# Side-chain swaps in an antibody Fv against a UPF0033 domain

The starting design is a 229-residue antibody Fv, modelled against the helices and an adjoining loop of a bacterial UPF0033 domain-containing protein.

Target: MSEFNQELDATGLNCPLPILRCKKAMNGMEVGEVIKVIATDPGAVKDFEAYCNQTGHELLSSGEEDGKFAFLIKKN

Starting design: VH: QVQLKESGPGLVAPSQSLSITCTVSGFDLKKRDVNWVRQPPEKGLEWLGMIYSETGTEYNSALKSRLSITKDNSKSQVFLKMNSLQTDDTARYYCAMGDSNGTLDYWGQGTLVTVSA VL: NIMMTQSPSSLAVSAGEKVTMSCKSSQSLTFLGFIKRFLAWYQQKPGQSPKLLIYWASNRDSGVPDRFTGSGSGTDFTLTINSVQTEDLAVYYCHQVMESSTFGGGTKLEIK

The two are predicted to dock like this:
């Protein structure tokens, strides 16, 4: 599942700023849409897991991509 | 050697528009946010807005209808436009770089804008 | 929008004394239960641009002397200068970066 509707470049930001930016971006998305987030702070892995658990959004994937951390999140 | 420098008109008549240019060096506008902050004489700091390293802007809600922030990444310039100036818009206008923590760690020297008939 | 209230508006102390100043926000500056608090402190000496002192409420920026200590959580934050030096004459601003970024009104510190 590499398809996404929105992309957020959160590289160079320290946690938890990537989560804050992601929440702001998702407010403009429809239910069922997917956002791809790229981050460089390794703390983002744990933070996006917590974000999705707390909000009910679905974390479709979490992994490394070109030395960065990549997440796919579906808005529920 | 991060540097920011504001360049503005100095004097503006009421009801006119303000345009200020922030020229940056020592960092890439595609990698750092730039913020605008003003300070009236003998008064405190007021955040005006910011332009993200990626696409997007955020504005002070009280001023949003009068503000526009744009940039030219290739020229290392950020532009502030403010419409419908009044005398209480007289202030020193700063640009500042946003860091990885969302704080403003490098500031320009600011440029004074006086709004007077 | 998050309002920031600083107190006192001004104070004067002798060199070597301890100073405490307050910053209060209208909403919690902790995002979704994460530990970090979206609050910073800035120092502005006469005739100068503001300088970052403290980020995430309690972390000193590089080169900031140990006498500066930030503390607090939720809506109540404090900047403390344990032994004020003459060069600390400035206005101090708190700043929230959580939502539409807001500065407090400032606390002016004078040295007797």
């Amino acid at each position: 599942m590499s398809e996404f509707n929105q992309e957020l470049d959160a590289t160079g930001l320290n946690c938890p700023l990537p989560i804050l930016r992601c929440k702001k971006a998702m407010n403009g998305m429809e239910v069922g849409e997917v956002i791809k987030v790229i981050a460089t702070d390794p703390g983002a892995v744990k933070d996006f897991e917590a974000y999705c658990n707390q909000t009910g959004h679905e974390l479709l994937s979490s992994g490394e991509e070109d030395g960065k951390f990549a997440f796919l999140i579906k808005k529920n | 050697q991060v540097q920011l420098k504001e360049s503005g008109p100095g004097l503006v008549a009421p009801s006119q528009s303000l345009s200020i240019t922030c020229t940056v060096s020592g960092f890439d506008l595609k990698k750092r946010d730039v913020n605008w902050v003003r300070q009236p004489p003998e008064k405190g700091l007021e955040w005006l807005g910011m332009i993200y390293s990626e696409t997007g802007t955020e504005y002070n809600s009280a001023l949003k209808s009068r503000l526009s922030i744009t940039k030219d990444n290739s020229k290392s310039q950020v532009f502030l436009k403010m419409n419908s100036l009044q005398t209480d818009d007289t202030a020193r206008y700063y640009c500042a770089m946003g860091d990885s923590n969302g704080t403003l760690d490098y500031w320009g020297q600011g440029t004074l804008v006086t709004v007077s008939a | 929008n998050i309002m920031m209230t600083q107190s006192p508006s001004s104070l004067a102390v002798s060199a070597g004394e301890k100073v405490t100043m307050s910053c209060k926000s209208s909403q919690s500056l902790t995002f979704l239960g994460f530990i970090k608090r979206f609050l910073a402190w800035y120092q502005q000496k006469p005739g100068q641009s503001p300088k970052l002192l403290i980020y995430w409420a309690s972390n000193r920026d590089s080169g900031v002397p140990d006498r500066f200590t930030g503390s607090g959580s939720g809506t109540d934050f404090t900047l403390t200068i344990n032994s004020v030096q003459t060069e600390d004459l400035a206005v101090y601003y708190c700043h929230q970066v959580m939502e539409s970024s807001t500065f407090g009104g400032g606390t002016k510190l004078e040295i007797k």

All structures and effects here come from computation, with no experimental measurement. Numbering runs sequentially along each chain and follows no antibody scheme. Binder residues carry VH or VL, and residues without a chain label are the target's.

The heavy chain supplies mostly polar contacts. VH D33 forms a salt bridge with R21, VH Y52 lies against that same arginine, and VH E58 pairs with K24. In CDR-H3, VH S100 hydrogen-bonds to the backbone of G12 and N14, and VH N101 also bonds to N14.

The light chain supplies mostly nonpolar packing. VL F31, VL F34 and VL F38 together cover P16, L17, I19, L20, K23 and D47. VL L32 meets Y51, VL W56 rests on N14, and VL K36 touches P16 while bonding to the backbone of C15.

Each mutant is compared with the baseline, the best design so far.

## VL F31Y

Is the interaction with the target likely to be reinforced by VL F31Y?

Result: No, it is likely left as is. The tyrosine keeps the phenylalanine's contacts with I19, L20 and K23 and also reaches Y51. The extra reach brings no clear benefit, so the phenylalanine stays.

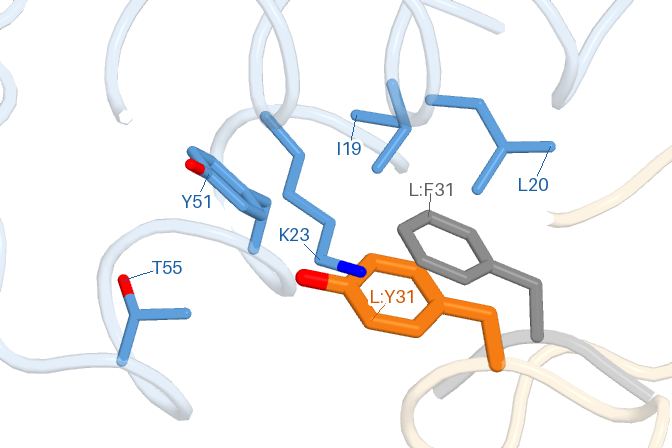
VL F31Y, with the old side chain in gray, the new one in orange, and target I19, L20, K23, Y51 and T55 in blue. Dashes in these pictures mark polar contacts in a single prediction; a bond that most other predictions lack is treated as absent in the text.

## VH Y52D

Does VH Y52D make a better binder, a worse binder, or an equivalent one?

Result: A far worse binder, by prediction. The tyrosine ring lies against R21, and an aspartate might seem a natural partner for that arginine. However, the mutant cannot be placed reliably on the target, so blaming the lost ring is only an inference. The swap is dropped.

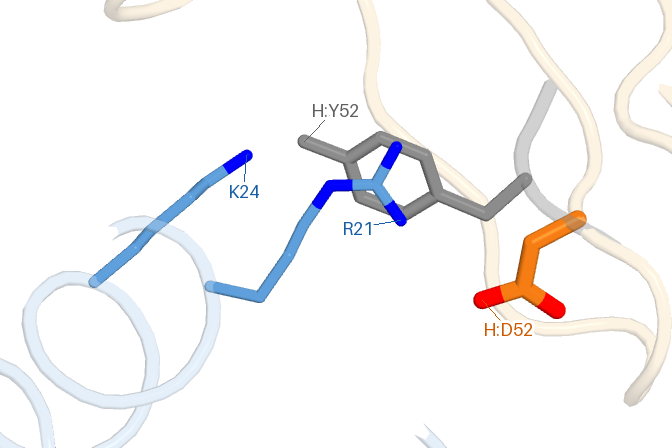
VH Y52D, shown with target R21 and K24.

## VH N101G

Would you expect the VH N101G mutant to bind more or less avidly than the baseline?

Result: Less avidly, in the model. Glycine gives up the hydrogen bond to N14 and only grazes C15, P16 and L17. The bonds from VH S100 and VL K36 to the target backbone go too, although VL F31 gains Y51. The asparagine appears to support a whole network, and it stays.

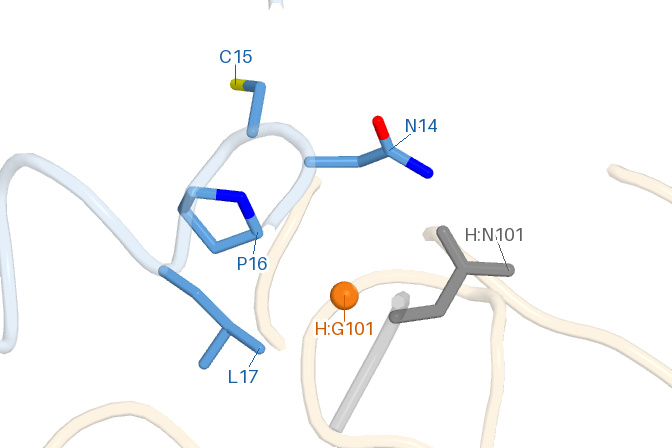
VH N101G beside target N14, C15, P16 and L17.

## VH D33Q

Does VH D33Q give better predicted affinity than the baseline has?

Result: No, poorer predicted affinity. The salt bridge to R21 is lost, and the neutral glutamine instead lies against N14 and bonds to its backbone. The pose shifts, separating VH Y52 from R21 and breaking the links from VH E58 to K24 and VH S100 to G12. The aspartate, which is kept, probably helps position the heavy chain.

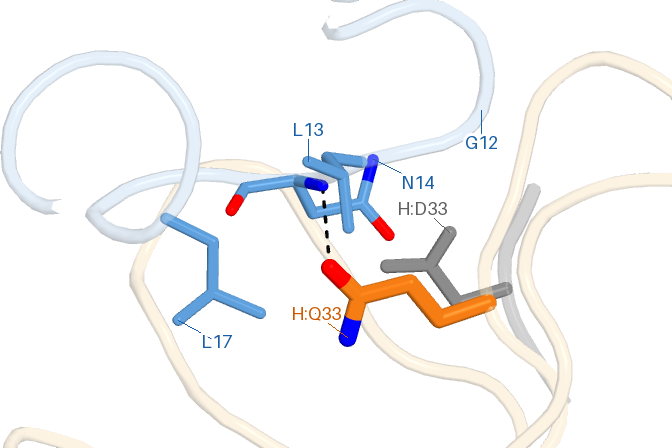
VH D33Q, with the old binder laid onto the new pose, near target G12, L13, N14 and L17.

## VL I35P

Does VL I35P help or hurt predicted binding?

Result: It helps, and this mutant becomes the baseline. Neither residue makes a steady contact with the target, so direct contacts do not explain the gain. Proline restricts the backbone and may hold CDR-L1 in a shape that suits its neighbours' packing.

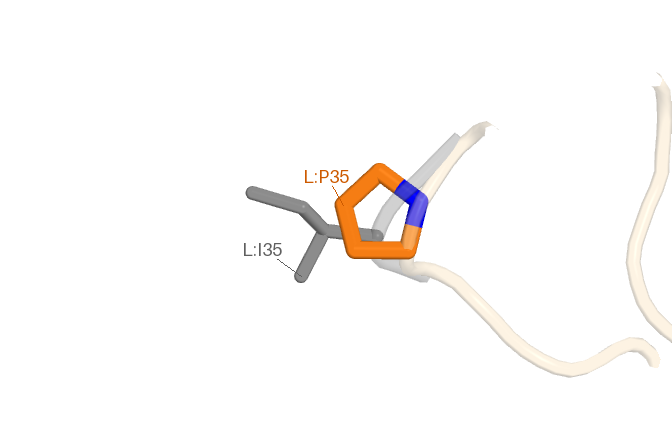
VL I35P, with no target residue near enough to draw.

## VL F38L

How does VL F38L affect the computed favourability of binding?

Result: It is essentially unaffected. Phenylalanine covers P16, L17 and L20, whereas leucine keeps only P16. The contacts leave it unclear why the smaller footprint costs so little. The baseline keeps the phenylalanine.

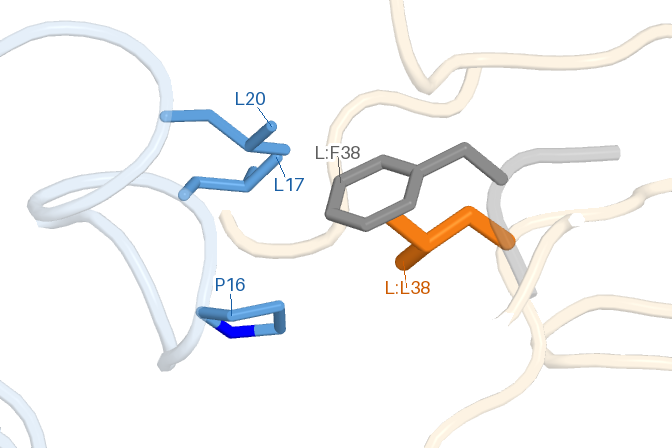
VL F38L, shown with target P16, L17 and L20.

## VL L32T

Is VL L32T likely to reinforce the interaction?

Result: No, it likely undermines it. In the baseline, the leucine sits against Y51 and has a backbone hydrogen bond with Q54. Threonine loses both and merely brushes Q54. It is probably too short and polar for the aromatic surface of Y51, and the leucine stays.

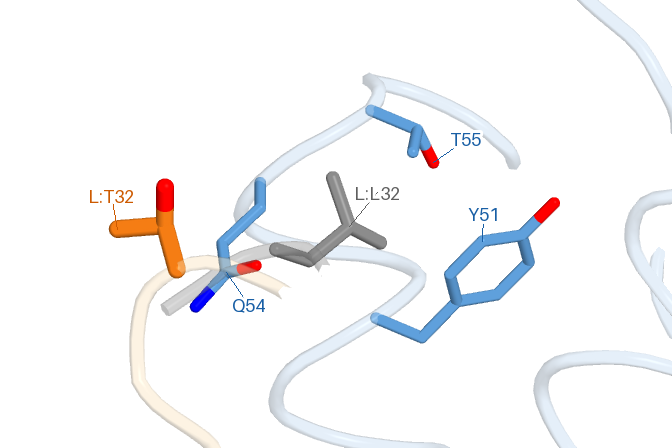
VL L32T near target Y51, Q54 and T55.

## VL S100M

How would you rate VL S100M: better binder, worse binder, or equivalent?

Result: Equivalent, as modelled. This CDR-L3 position has no lasting contact with the target as either serine or methionine, so the added nonpolar length apparently finds no partner. The swap is not kept.

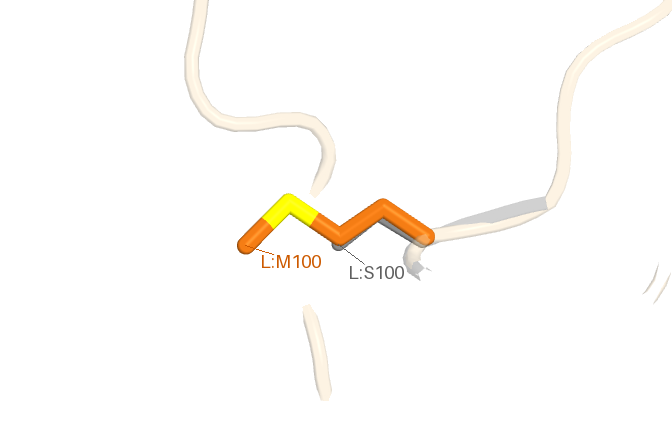
VL S100M, with no target residue within drawing range.

## VH Y52W

Should the VH Y52W mutant bind less or more avidly than the baseline?

Result: More avidly, by prediction, and it becomes the baseline. Where tyrosine meets only R21, tryptophan spans L8, R21 and K24, and VL W56 also gains L17. The broad indole plausibly suits the leucine and the long hydrocarbon stems of arginine and lysine. A need for such a surface would also fit the poor showing of aspartate here.

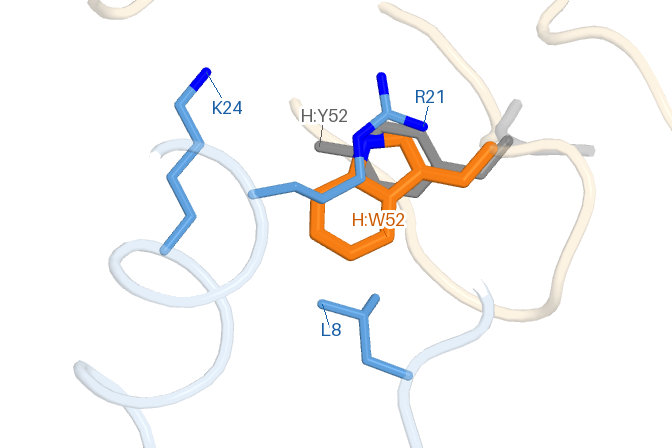
VH Y52W beside target L8, R21 and K24.

## VH S53I

Is affinity expected to be better with VH S53I?

Result: No, expected affinity is about equal. Serine skims D9, and isoleucine skims both D9 and T11 without settling against either. The baseline is unchanged.

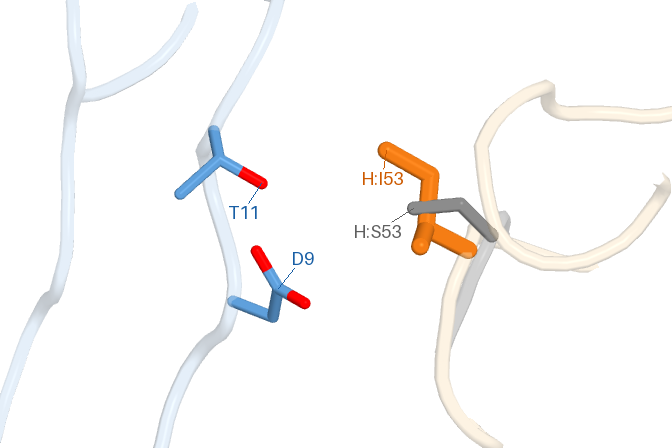
VH S53I near target D9 and T11.

## VH S53T

Does VH S53T help or hurt?

Result: It hurts predicted binding and is dropped. Threonine makes the same glancing contact with D9 as serine, but VH W52 loses K24 and VL W56 loses L17, which suggests an indirect cost. Branching near the backbone cannot be the whole explanation, since isoleucine branches there too and is tolerated.

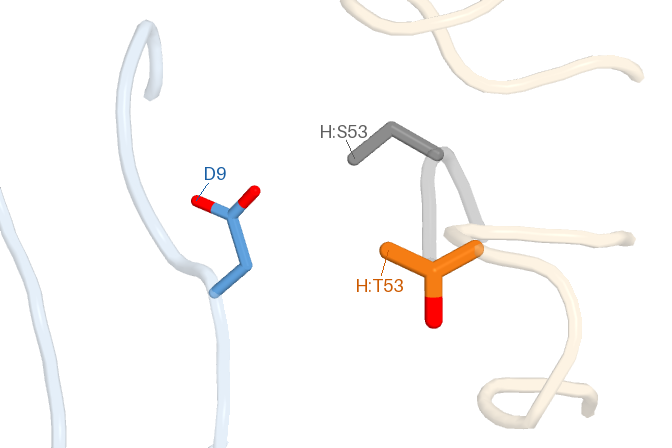
VH S53T, shown with target D9.

## VH D33Y

What does VH D33Y do to the thermodynamic favourability of binding?

Result: It is predicted to fall sharply. Tyrosine trades the R21 salt bridge for packing against L13. VH W52 loses K24, and VH E54 loses both its packing and its like-charge encounter with D9. Since glutamine also does worse here, the negative charge seems to matter, and the aspartate stays.

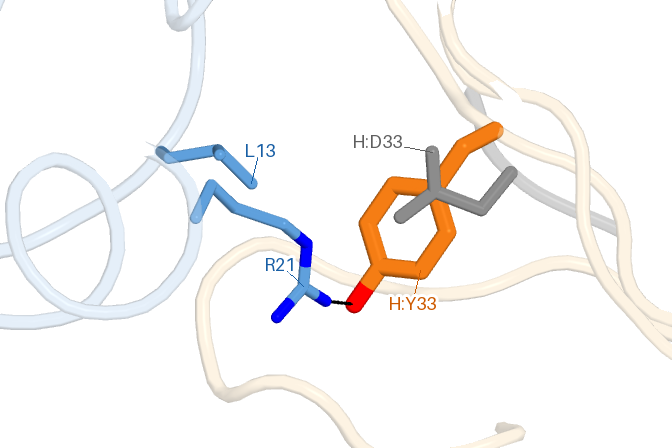
VH D33Y beside target L13 and R21.

## VL R37K

Is the interaction likely to be strengthened by VL R37K?

Result: No, it likely stays much the same. Both side chains are positive, and neither steadily touches the target. A salt bridge from VL E99 to K23 disappears with no evident cost. The arginine is retained.

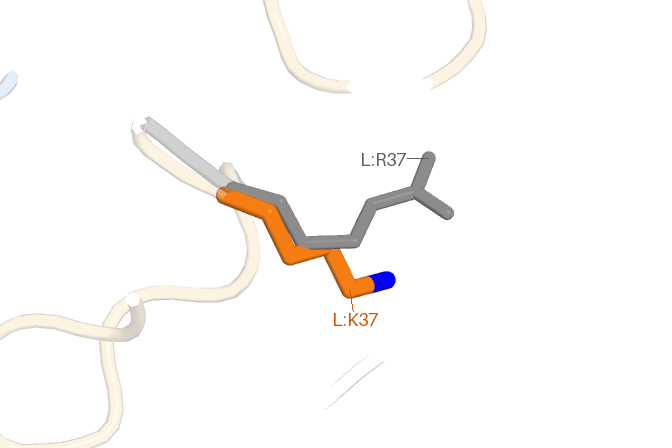
VL R37K, with no target residue close enough to show.

## VL F31W

Is the VL F31W mutant a better, worse or equivalent binder?

Result: Equivalent, by prediction. Like tyrosine, tryptophan keeps I19, L20 and K23 and adds Y51. Any of these aromatic rings seems adequate for the patch, and the phenylalanine remains.

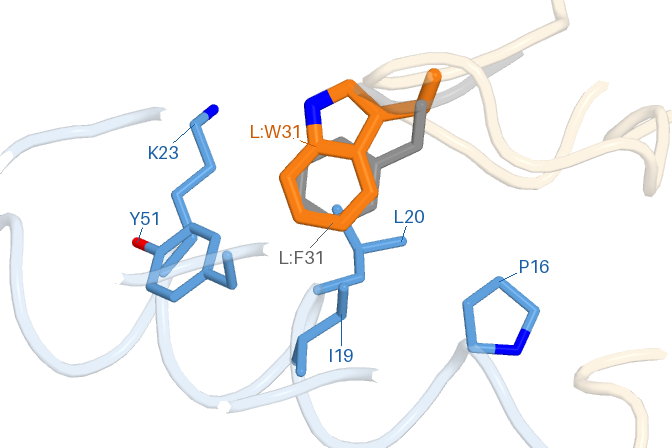
VL F31W, shown with target P16, I19, L20, K23 and Y51.

## VH E54D

Can you tell whether the VH E54D mutant binds less or more avidly than the baseline?

Result: More avidly, as computed, and the swap is kept. Glutamate rests against D9, bringing two negative charges close together. Aspartate keeps the packing, avoids that close approach and hydrogen-bonds to the D9 backbone. With the charge unchanged, the gain probably comes from where the shorter side chain puts its carboxylate.

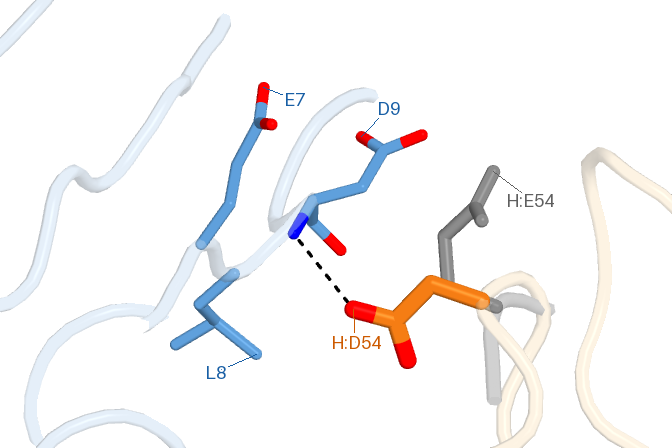
VH E54D beside target E7, L8 and D9.

## The design with VL I35P, VH Y52W and VH E54D

The best design overall carries these three swaps and is predicted to bind far better than the start, with a confidently modelled interface.

Final design: VH: QVQLKESGPGLVAPSQSLSITCTVSGFDLKKRDVNWVRQPPEKGLEWLGMIWSDTGTEYNSALKSRLSITKDNSKSQVFLKMNSLQTDDTARYYCAMGDSNGTLDYWGQGTLVTVSA VL: NIMMTQSPSSLAVSAGEKVTMSCKSSQSLTFLGFPKRFLAWYQQKPGQSPKLLIYWASNRDSGVPDRFTGSGSGTDFTLTINSVQTEDLAVYYCHQVMESSTFGGGTKLEIK

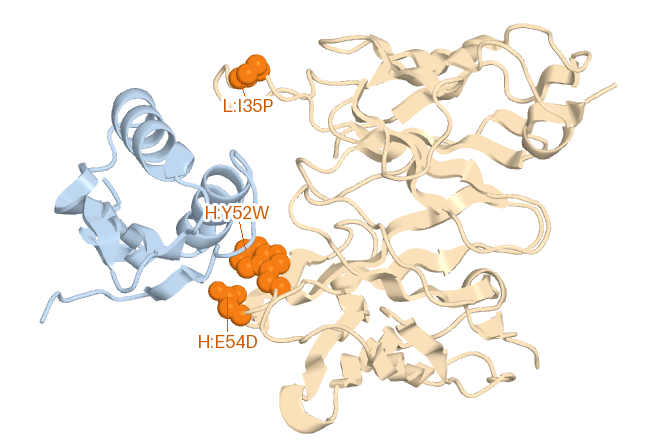
The final complex, with the target in pale blue, the binder in pale orange, and the side chains changed from the start as orange spheres.

What does this target want from a binder? Around R21 and K24, the predictions favour acidic partners at VH D33 and VH E58, together with a broad aromatic at VH W52. Beside D9, they favour the shorter acid, VH D54. Along the loop from G12 to C15, they favour keeping the hydrogen bonds of VH S100, VH N101 and VL K36.

For the nonpolar patch from P16 to L20, and for Y51, the favoured design presents a hydrophobic CDR-L1. It has an aromatic at VL 31, phenylalanine or leucine at VL 38, leucine at VL 32 and the untested VL F34, with VL P35 possibly steadying the loop.

The predictions argue against neutral replacements for VH D33, aspartate at VH 52, glycine at VH 101, and threonine at VH 53 or VL 32. Extra bulk at VL 31, VL 100 or VH 53 brings no predicted gain.